# Mutating a minibinder against a Turicibacter GNAT family acetyltransferase

Target, the acetyltransferase (possibly a single domain of it): MINKIIHCELAYSRCFSKEIKTVHGIRFTDSELLDMYDHNYTYLPKISTNIITQEVLDCFKTQDFCKLVSYEPPIDSIPNGEISLMGVYQFDWTEVLNLKDRDDLVIEVLKQIDTVADLIACDLAHDEQTLGYDFCVRRATRRKNVYLSNDGVDCYIAYYKGHPIGKCDLFIHDEIAKIEDFGVNPCYQHQGFGTAILKSMIETAIQQNCQLIYLVTDEEDTAKDMYQKLGFHKIAQRTDYFFKRP

Starting minibinder, 93 residues: MKLTADEAIDILSSEAFFKKLREKFGEERVEFLKEARDVLKSELRRIGFDSEEIDRLFDELKEALASGDDLKAVKAIIELKRAYERAVEEAER

Here is the predicted structure of the unmutated complex.
């Protein structure tokens, strides 16, 4: 189970980033968007205080940050590091018929809308206050090139009465489906739009013969509670370690 | 009392019906599936669409239910719903 998740996570990262072997793991780098940490991290199949120290020092030779990702039990205390606990949540596909639709919602894949404007609108509505205008536009522009390719990451934009109101990525690899970058614009939240978007992603994954349908979310985020109510359950933990050079 | 295509899809794609279908798959359930198939085919033909996909999907649903393959049954239900909805949307443009 976890090895299938790790395989899919690495395949997803290869869509956006250059893969480089390190002494202890696999590093992904996106020199065009260095401040997107999900594109610039090192996966560690084994973790220890010594391994972390060595990988951080190596990262600091060329950049002022280091993000490390591990699926092993977390190391409790890391000097000068931030630890984030991420849950890997699998959808119980038997629950898909319990999810409510909205027939007033149109969900389109970005390939049919040869523009990034609606993607930027969704990103700004959700993240501008936290991440800033410039980063949201740069991220959407950078990721658009992947979405418009045939590499298997599909970006879906949801429309209500002609307005873009949410988005979600779906990545399918070896009959495993990763749901990523899910968001509903704030003024449309808590009205069943999110459930309808997620239902559409799950139905698409089932049509593609995916039994393993999962997402990764922060254990500190209340969004986890919504996913659990919809039929997702935790199957693994990912630990993210983030370091800034002094 | 005549079942509409919209009603057939709503019933087929409901969790409550799927549970009943799994628990007591018998002649009454087979007769409903035959009625639902006929109604969906009739509606697709009325709006100018081929019904061969509907026949295939109902055959897949029946085979999945008979063999106890719940995922394959759910997949067939999803495909039936999407095929019908796609045809209706295209006919309305």
């Amino acid at each position: 189970m976890i090895n299938k998740i790790i395989h899919c996570e690495l395949a997803y990262s290869r869509c956006f980033s250059k893969e480089i072997k390190t002494v202890h793991g696999i590093r992904f780098t996106d020199s065009e968007l260095l401040d997107m940490y999900d594109h610039n991290y090192t996966y560690l199949p084994k973790i220890s205080t010594n391994i972390i120290t060595q990988e951080v020092l190596d990262c600091f030779k060329t950049q002022d940050f280091c993000k490390l990702v591990s699926y092993e039990p977390p190391i409790d205390s890391i000097p000068n590091g931030e630890i984030s606990l991420m849950g890997v949540y699998q959808f119980d596909w038997t629950e898909v018929l319990n999810l409510k639709d909205r027939d007033d919602l149109v969900i389109e894949v970005l390939k049919q809308i040869d523009t990034v404007a609606d993607l930027i609108a969704c990103d700004l509505a959700h993240d501008e206050q936290t991440l800033g205008y410039d980063f949201c536009v740069r991220r959407a522009t950078r990721r658009k090139n992947v979405y418009l390719s045939n590499d298997g990451v599909d970006c879906y934009i949801a429309y209500y009465k002609g307005h873009p109101i949410g988005k979600c990525d779906l990545f399918i690899h070896d009959e495993i489906a990763k749901i990523e970058d899910f968001g509903v614009n704030p003024c449309y939240q808590h009205q069943g739009f999110g459930t309808a978007i997620l239902k559409s992603m799950i139905e698409t994954a089932i049509q593609q013969n995916c039994q393993l349908i999962y997402l990764v979310t922060d254990e500190e985020d209340t969004a986890k509670d919504m996913y659990q109510k919809l039929g997702f359950h935790k199957i693994a933990q990912r630990t993210d370690y983030f370091f800034k050079r002094p | 009392m005549k079942l509409t295509a919209d009603e057939a899809i709503d019933i087929l794609s409901s969790e409550a019906f799927f549970k009943k279908l799994r628990e007591k798959f018998g002649e009454e359930r087979v007769e409903f599936l035959k009625e639902a198939r006929d109604v969906l085919k009739s509606e697709l033909r009325r709006i100018g669409f081929d019904s061969e996909e509907i026949d295939r999907l109902f055959d897949e649903l029946k085979e999945a239910l008979a063999s106890g393959d719940d995922l394959k049954a759910v997949k067939a239900i999803i495909e039936l719903k999407r095929a019908y909805e796609r045809a209706v949307e295209e006919a309305e443009r």

All structures and outcomes here were computed by a structure prediction model, and none was tested experimentally.

The site spanned two helical stretches of the target and their neighboring loops. One stretch offered the hydrophobic W93 and L97. Binder D70, L71 and V74, on helix 5, lay against W93, while E15 and F18, on helix 2, covered L97. The other stretch set I206 among the polar S200, E203, T204 and Q207, facing binder K75, I78, E79, K81 and R82, farther along helix 5.

Each step mutated the parent, meaning the best design up to that point.

## Step 1: I78F

With I78F in place, the binder was predicted to hold the target far more loosely, and the parent was kept. Binder I78 had sat in the middle of the interface against target E203, I206 and Q207. The variant could not be placed reliably, so its contacts were unknown. A rigid phenyl ring was probably too bulky for the space.

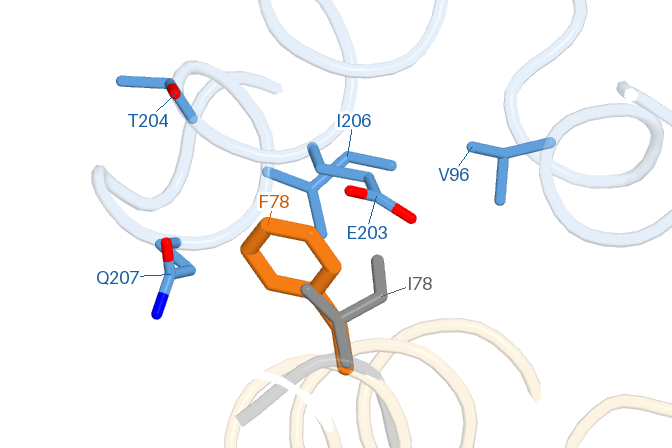
I78F overlaid on the parent's pose near target E203, I206 and Q207, with the old side chain gray, the new one orange and target residues blue. Throughout, dashed lines are the polar contacts of just the one model drawn; the description keeps to bonds found in a majority of the models.

## Step 2: E15K

For E15K, the predicted effect on binding was unfavorable, and the mutation was dropped. Binder E15 had rested on target L97 and N98. Lysine kept those contacts and added a salt bridge to target E95, so the contacts did not explain the decline. An attractive charge pair alone was a poor guide to the outcome.

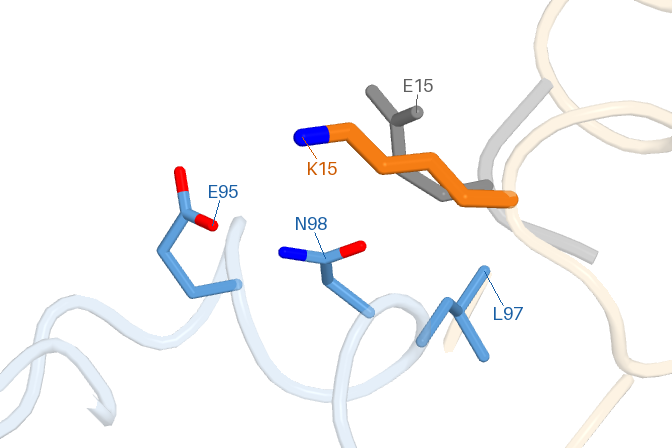
E15K beside target E95, L97 and N98.

## Step 3: I78H

Given I78H, the variant was expected to fall far short of the parent in binding, and it was discarded. Isoleucine's fit against target E203, I206 and Q207 again gave way to an uncertain placement. Histidine and phenylalanine differ in polarity but are both flat rings, which suggested that shape mattered here.

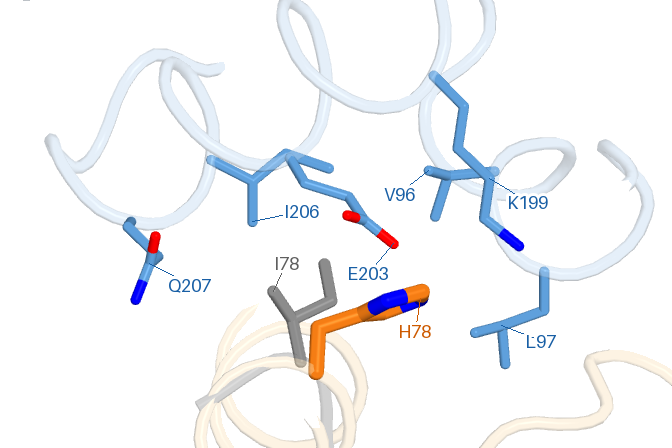
I78H overlaid on the parent's pose, with target V96, L97, E203, I206 and Q207.

## Step 4: F49D

Once F49D was made, modelled binding stayed about the same, and the parent was retained. Neither residue at this binder loop position touched the target consistently. Elsewhere, binder L71 lost contact with target Q211, at little apparent cost.

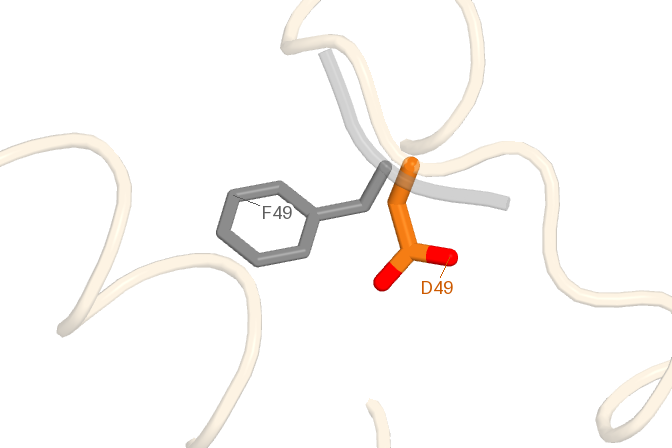
F49D, with no target residue close enough to draw.

## Step 5: D70W/K75Q

The computed verdict on D70W/K75Q was strongly unfavorable, and neither mutation was kept. Binder D70 had touched target W93, while K75 had lain along target I206 and Q207 and hydrogen-bonded to N209. The variant had no dependable binding geometry. Tryptophan may have crowded W93, or glutamine may have lacked lysine's reach, but the paired change could not separate these possibilities.

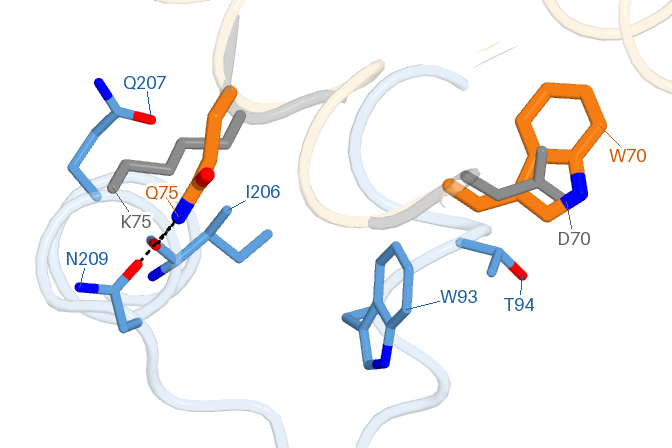
D70W/K75Q with target W93, T94, I206, Q207 and N209.

## Step 6: R82G

R82G was expected to bind less well than the parent, and it was set aside. Binder R82 had formed a salt bridge with target E203 and hydrogen bonds to T204, Q207 and the backbone of S200. With glycine, the binder's position became uncertain. Losing the side chain presumably removed that network, and glycine's flexibility may also have weakened helix 5.

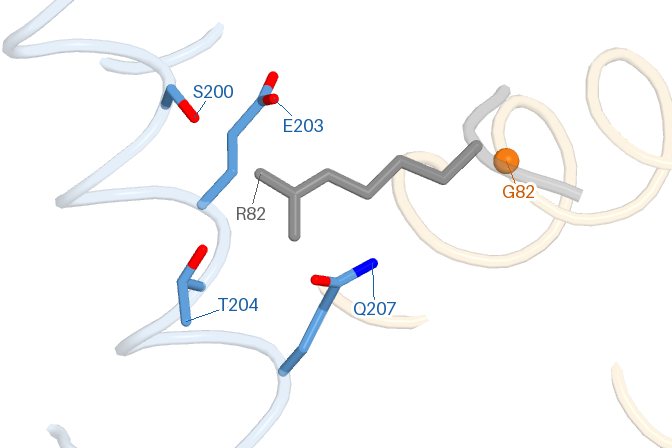
R82G opposite target S200, E203, T204 and Q207.

## Step 7: R82H

With R82H, the binder was predicted to bind more loosely, so arginine stayed. Histidine still touched target E203 and hydrogen-bonded to it and to Q207, but the salt bridge and the bonds to S200 and T204 were gone. Together with the glycine result, this suggested a need for arginine's length and its charged tip, which can donate hydrogen bonds in several directions.

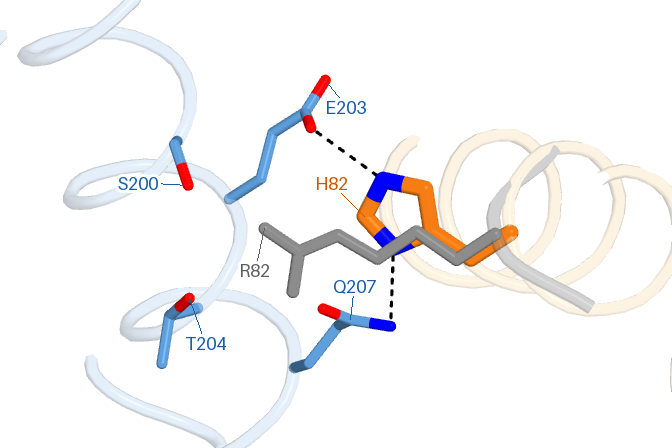
R82H opposite target S200, E203, T204 and Q207.

## Step 8: V74L

For V74L, the binding prediction was favorable, and the variant became the parent. Binder V74 had touched only target W93, whereas leucine also reached V96 and L97. Its longer side chain probably buried more of this hydrophobic patch, and leucine also tends to suit a helix better than valine does.

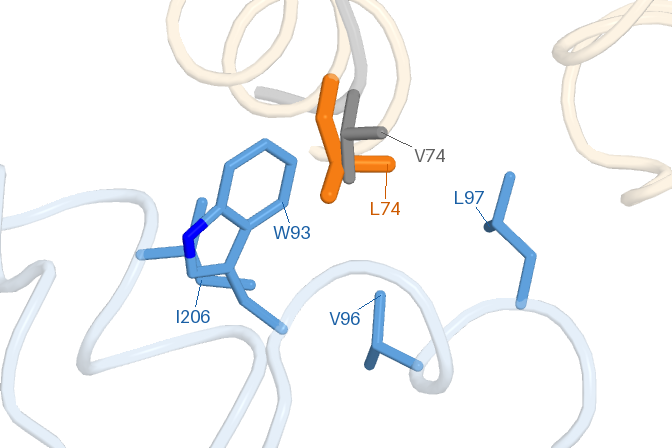
V74L among target W93, V96, L97 and I206.

## Step 9: F32K

Given F32K, predicted binding fell far below that of the parent, and the mutation was rejected. This position on binder helix 3 had no lasting target contact before or after, although binder E15 lost its contact with target L97. The interface thus explained little of the drop. Phenylalanine may have supported the binder's own fold in a way that a charged lysine could not.

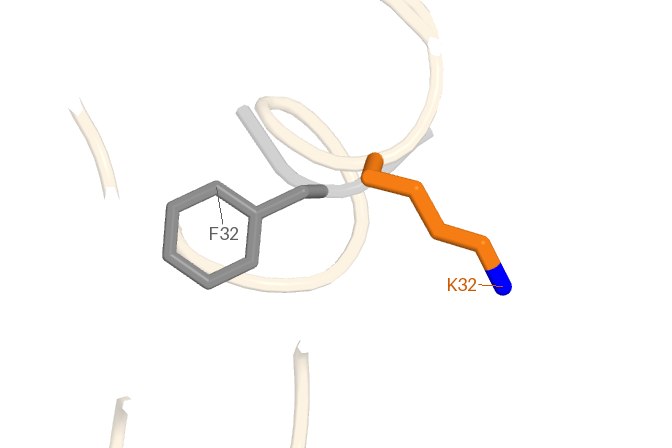
F32K, with no target residue close enough to draw.

## Step 10: E15K

When E15K was made in the parent carrying V74L, modelled binding loosened, and glutamate again stayed. This time lysine touched and hydrogen-bonded to target N98, without the L97 contact or the earlier E95 salt bridge. A decline in both backgrounds, despite different contacts, suggested that lysine itself suited the position poorly.

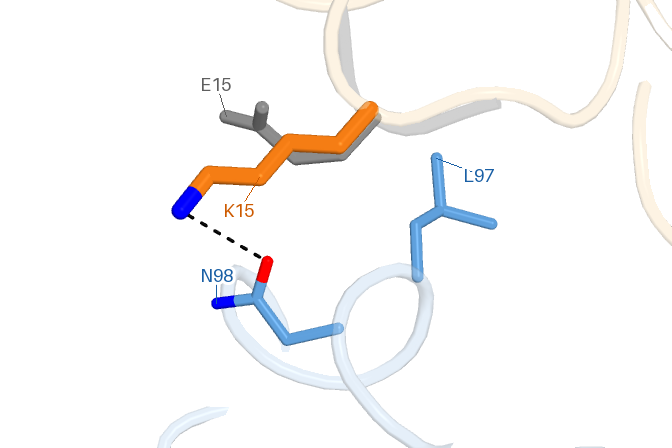
E15K beside target L97 and N98.

## Step 11: E79Q

The computed verdict on E79Q was unfavorable, leaving the parent unchanged. Glutamate and glutamine at this helix 5 position both lay against target Q207, so the contacts offered no explanation. The negative charge may have helped stabilize the helix, whose nearby turns carried binder K75 and R82.

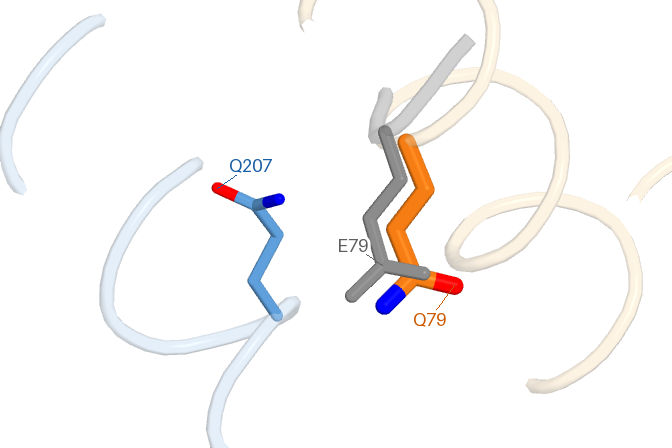
E79Q next to target Q207.

## Step 12: E15Q

Given E15Q, the variant was expected to bind better than the parent, and it was carried forward. Glutamine preserved the contacts with target L97 and N98 and added a hydrogen bond to the backbone of T94. Binder R22 also came to rest against T94. A neutral amide matches glutamate's size but can donate a hydrogen bond, which plausibly suited this spot better than either the acid or the longer, positive lysine.

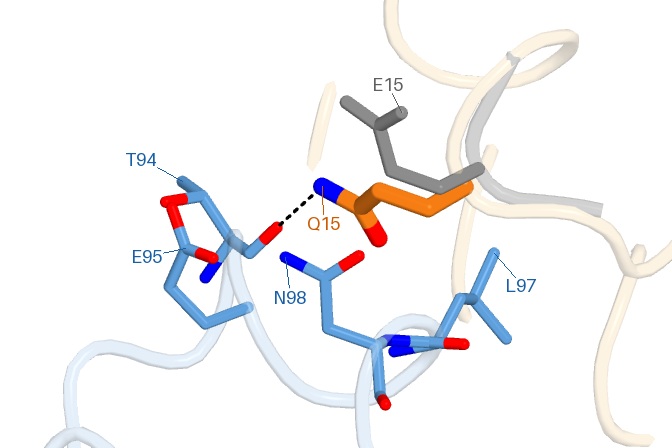
E15Q with target T94, E95, L97 and N98.

## Step 13: E92R

With E92R, the binder was predicted to bind much as before, and the mutation was not kept. Neither side chain, near the end of helix 5, engaged the target steadily, which probably explained why reversing the charge mattered so little.

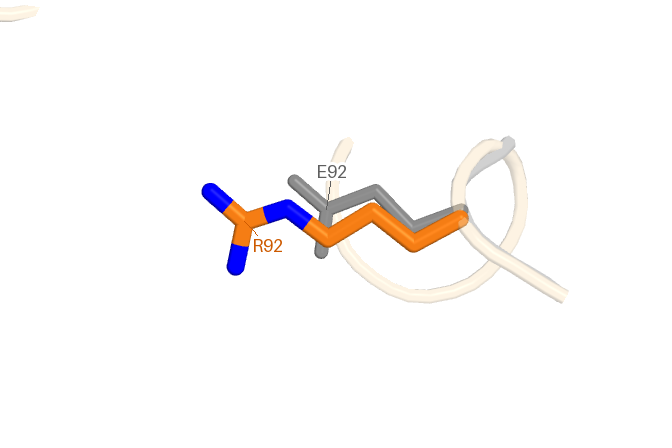
E92R, with no target residue close enough to draw.

## Step 14: K20E/L71F

For K20E/L71F, the binding prediction was strongly favorable, and both mutations entered the parent. Binder position 20, on helix 2, made no regular target contact in either form. Binder L71 had touched target W93 and Q211, and phenylalanine extended this to I206, N209 and C210, while a contact between binder L74 and target I206 was lost. The broad ring appeared to fill the space between W93 and the target's loop. That made L71F the likelier contributor, but neither mutation was tested alone.

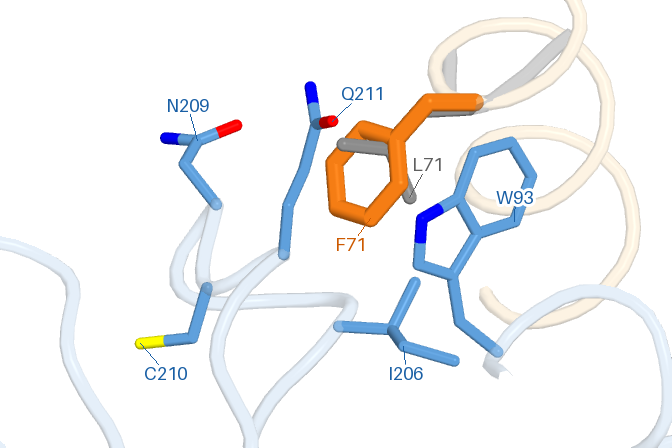
L71F among target W93, I206, N209, C210 and Q211.

## Step 15: R22E/I78L

R22E/I78L was expected to bind far less well than the parent, and the pair was dropped. Binder residue 22 lost its contact with target T94. L78 kept isoleucine's partners and added a backbone hydrogen bond with target Q207, and binder K75 gained packing against target N209. However, binder K81 lost its salt bridge to target E203, and R82 lost both its packing against E203 and its bond to the S200 backbone. Leucine's different branching may have shifted helix 5, or the charge reversal may have disturbed helix 2; the effects could not be separated.

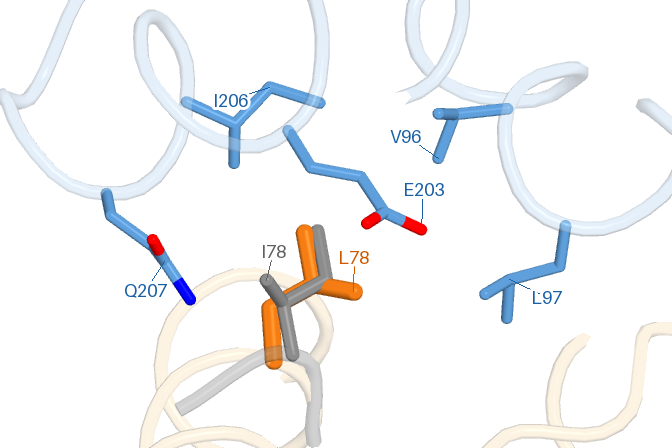
I78L with target V96, L97, E203, I206 and Q207.

## The resulting design

The best design came from step 14 and carried E15Q/K20E/L71F/V74L. It was predicted to bind far better than the starting design, with a confidently modelled interface.

Final sequence: MKLTADEAIDILSSQAFFKELREKFGEERVEFLKEARDVLKSELRRIGFDSEEIDRLFDELKEALASGDDFKALKAIIELKRAYERAVEEAER

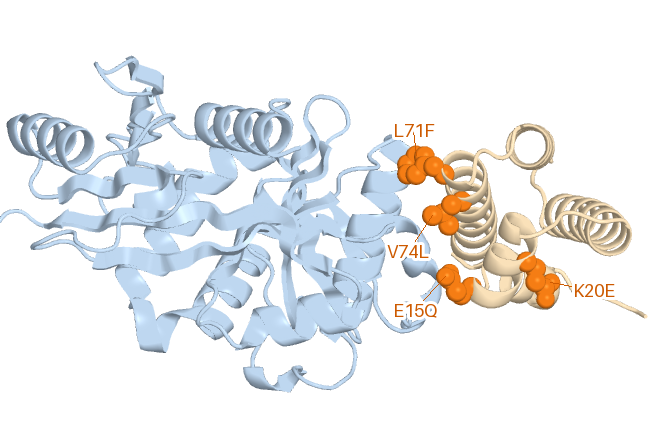
The whole final complex, with the target pale blue, the binder pale orange and side chains that differ from the start as orange spheres.

## What this target wants from a binder

The predictions favored an interface carried mainly by binder helix 5, with hydrophobic cover for target W93, V96, L97 and I206. This meant leucine at binder position 74, isoleucine at 78 and probably phenylalanine at 71, which was tested only alongside K20E.

Around that center, they favored arginine at binder position 82 for the polar network surrounding target E203, glutamate over glutamine at 79, and a neutral hydrogen-bond donor, glutamine, at 15. The best design also retained binder F18, R22, D70 and K75, along with K81 and its salt bridges to target D101 and E203, though none was tested individually.

The predictions disfavored aromatic rings at binder position 78, glycine or histidine at 82, lysine at 15, and the pairs D70W/K75Q and R22E/I78L. They also argued against replacing binder F32 with lysine, even though that residue made no consistent contact with the target.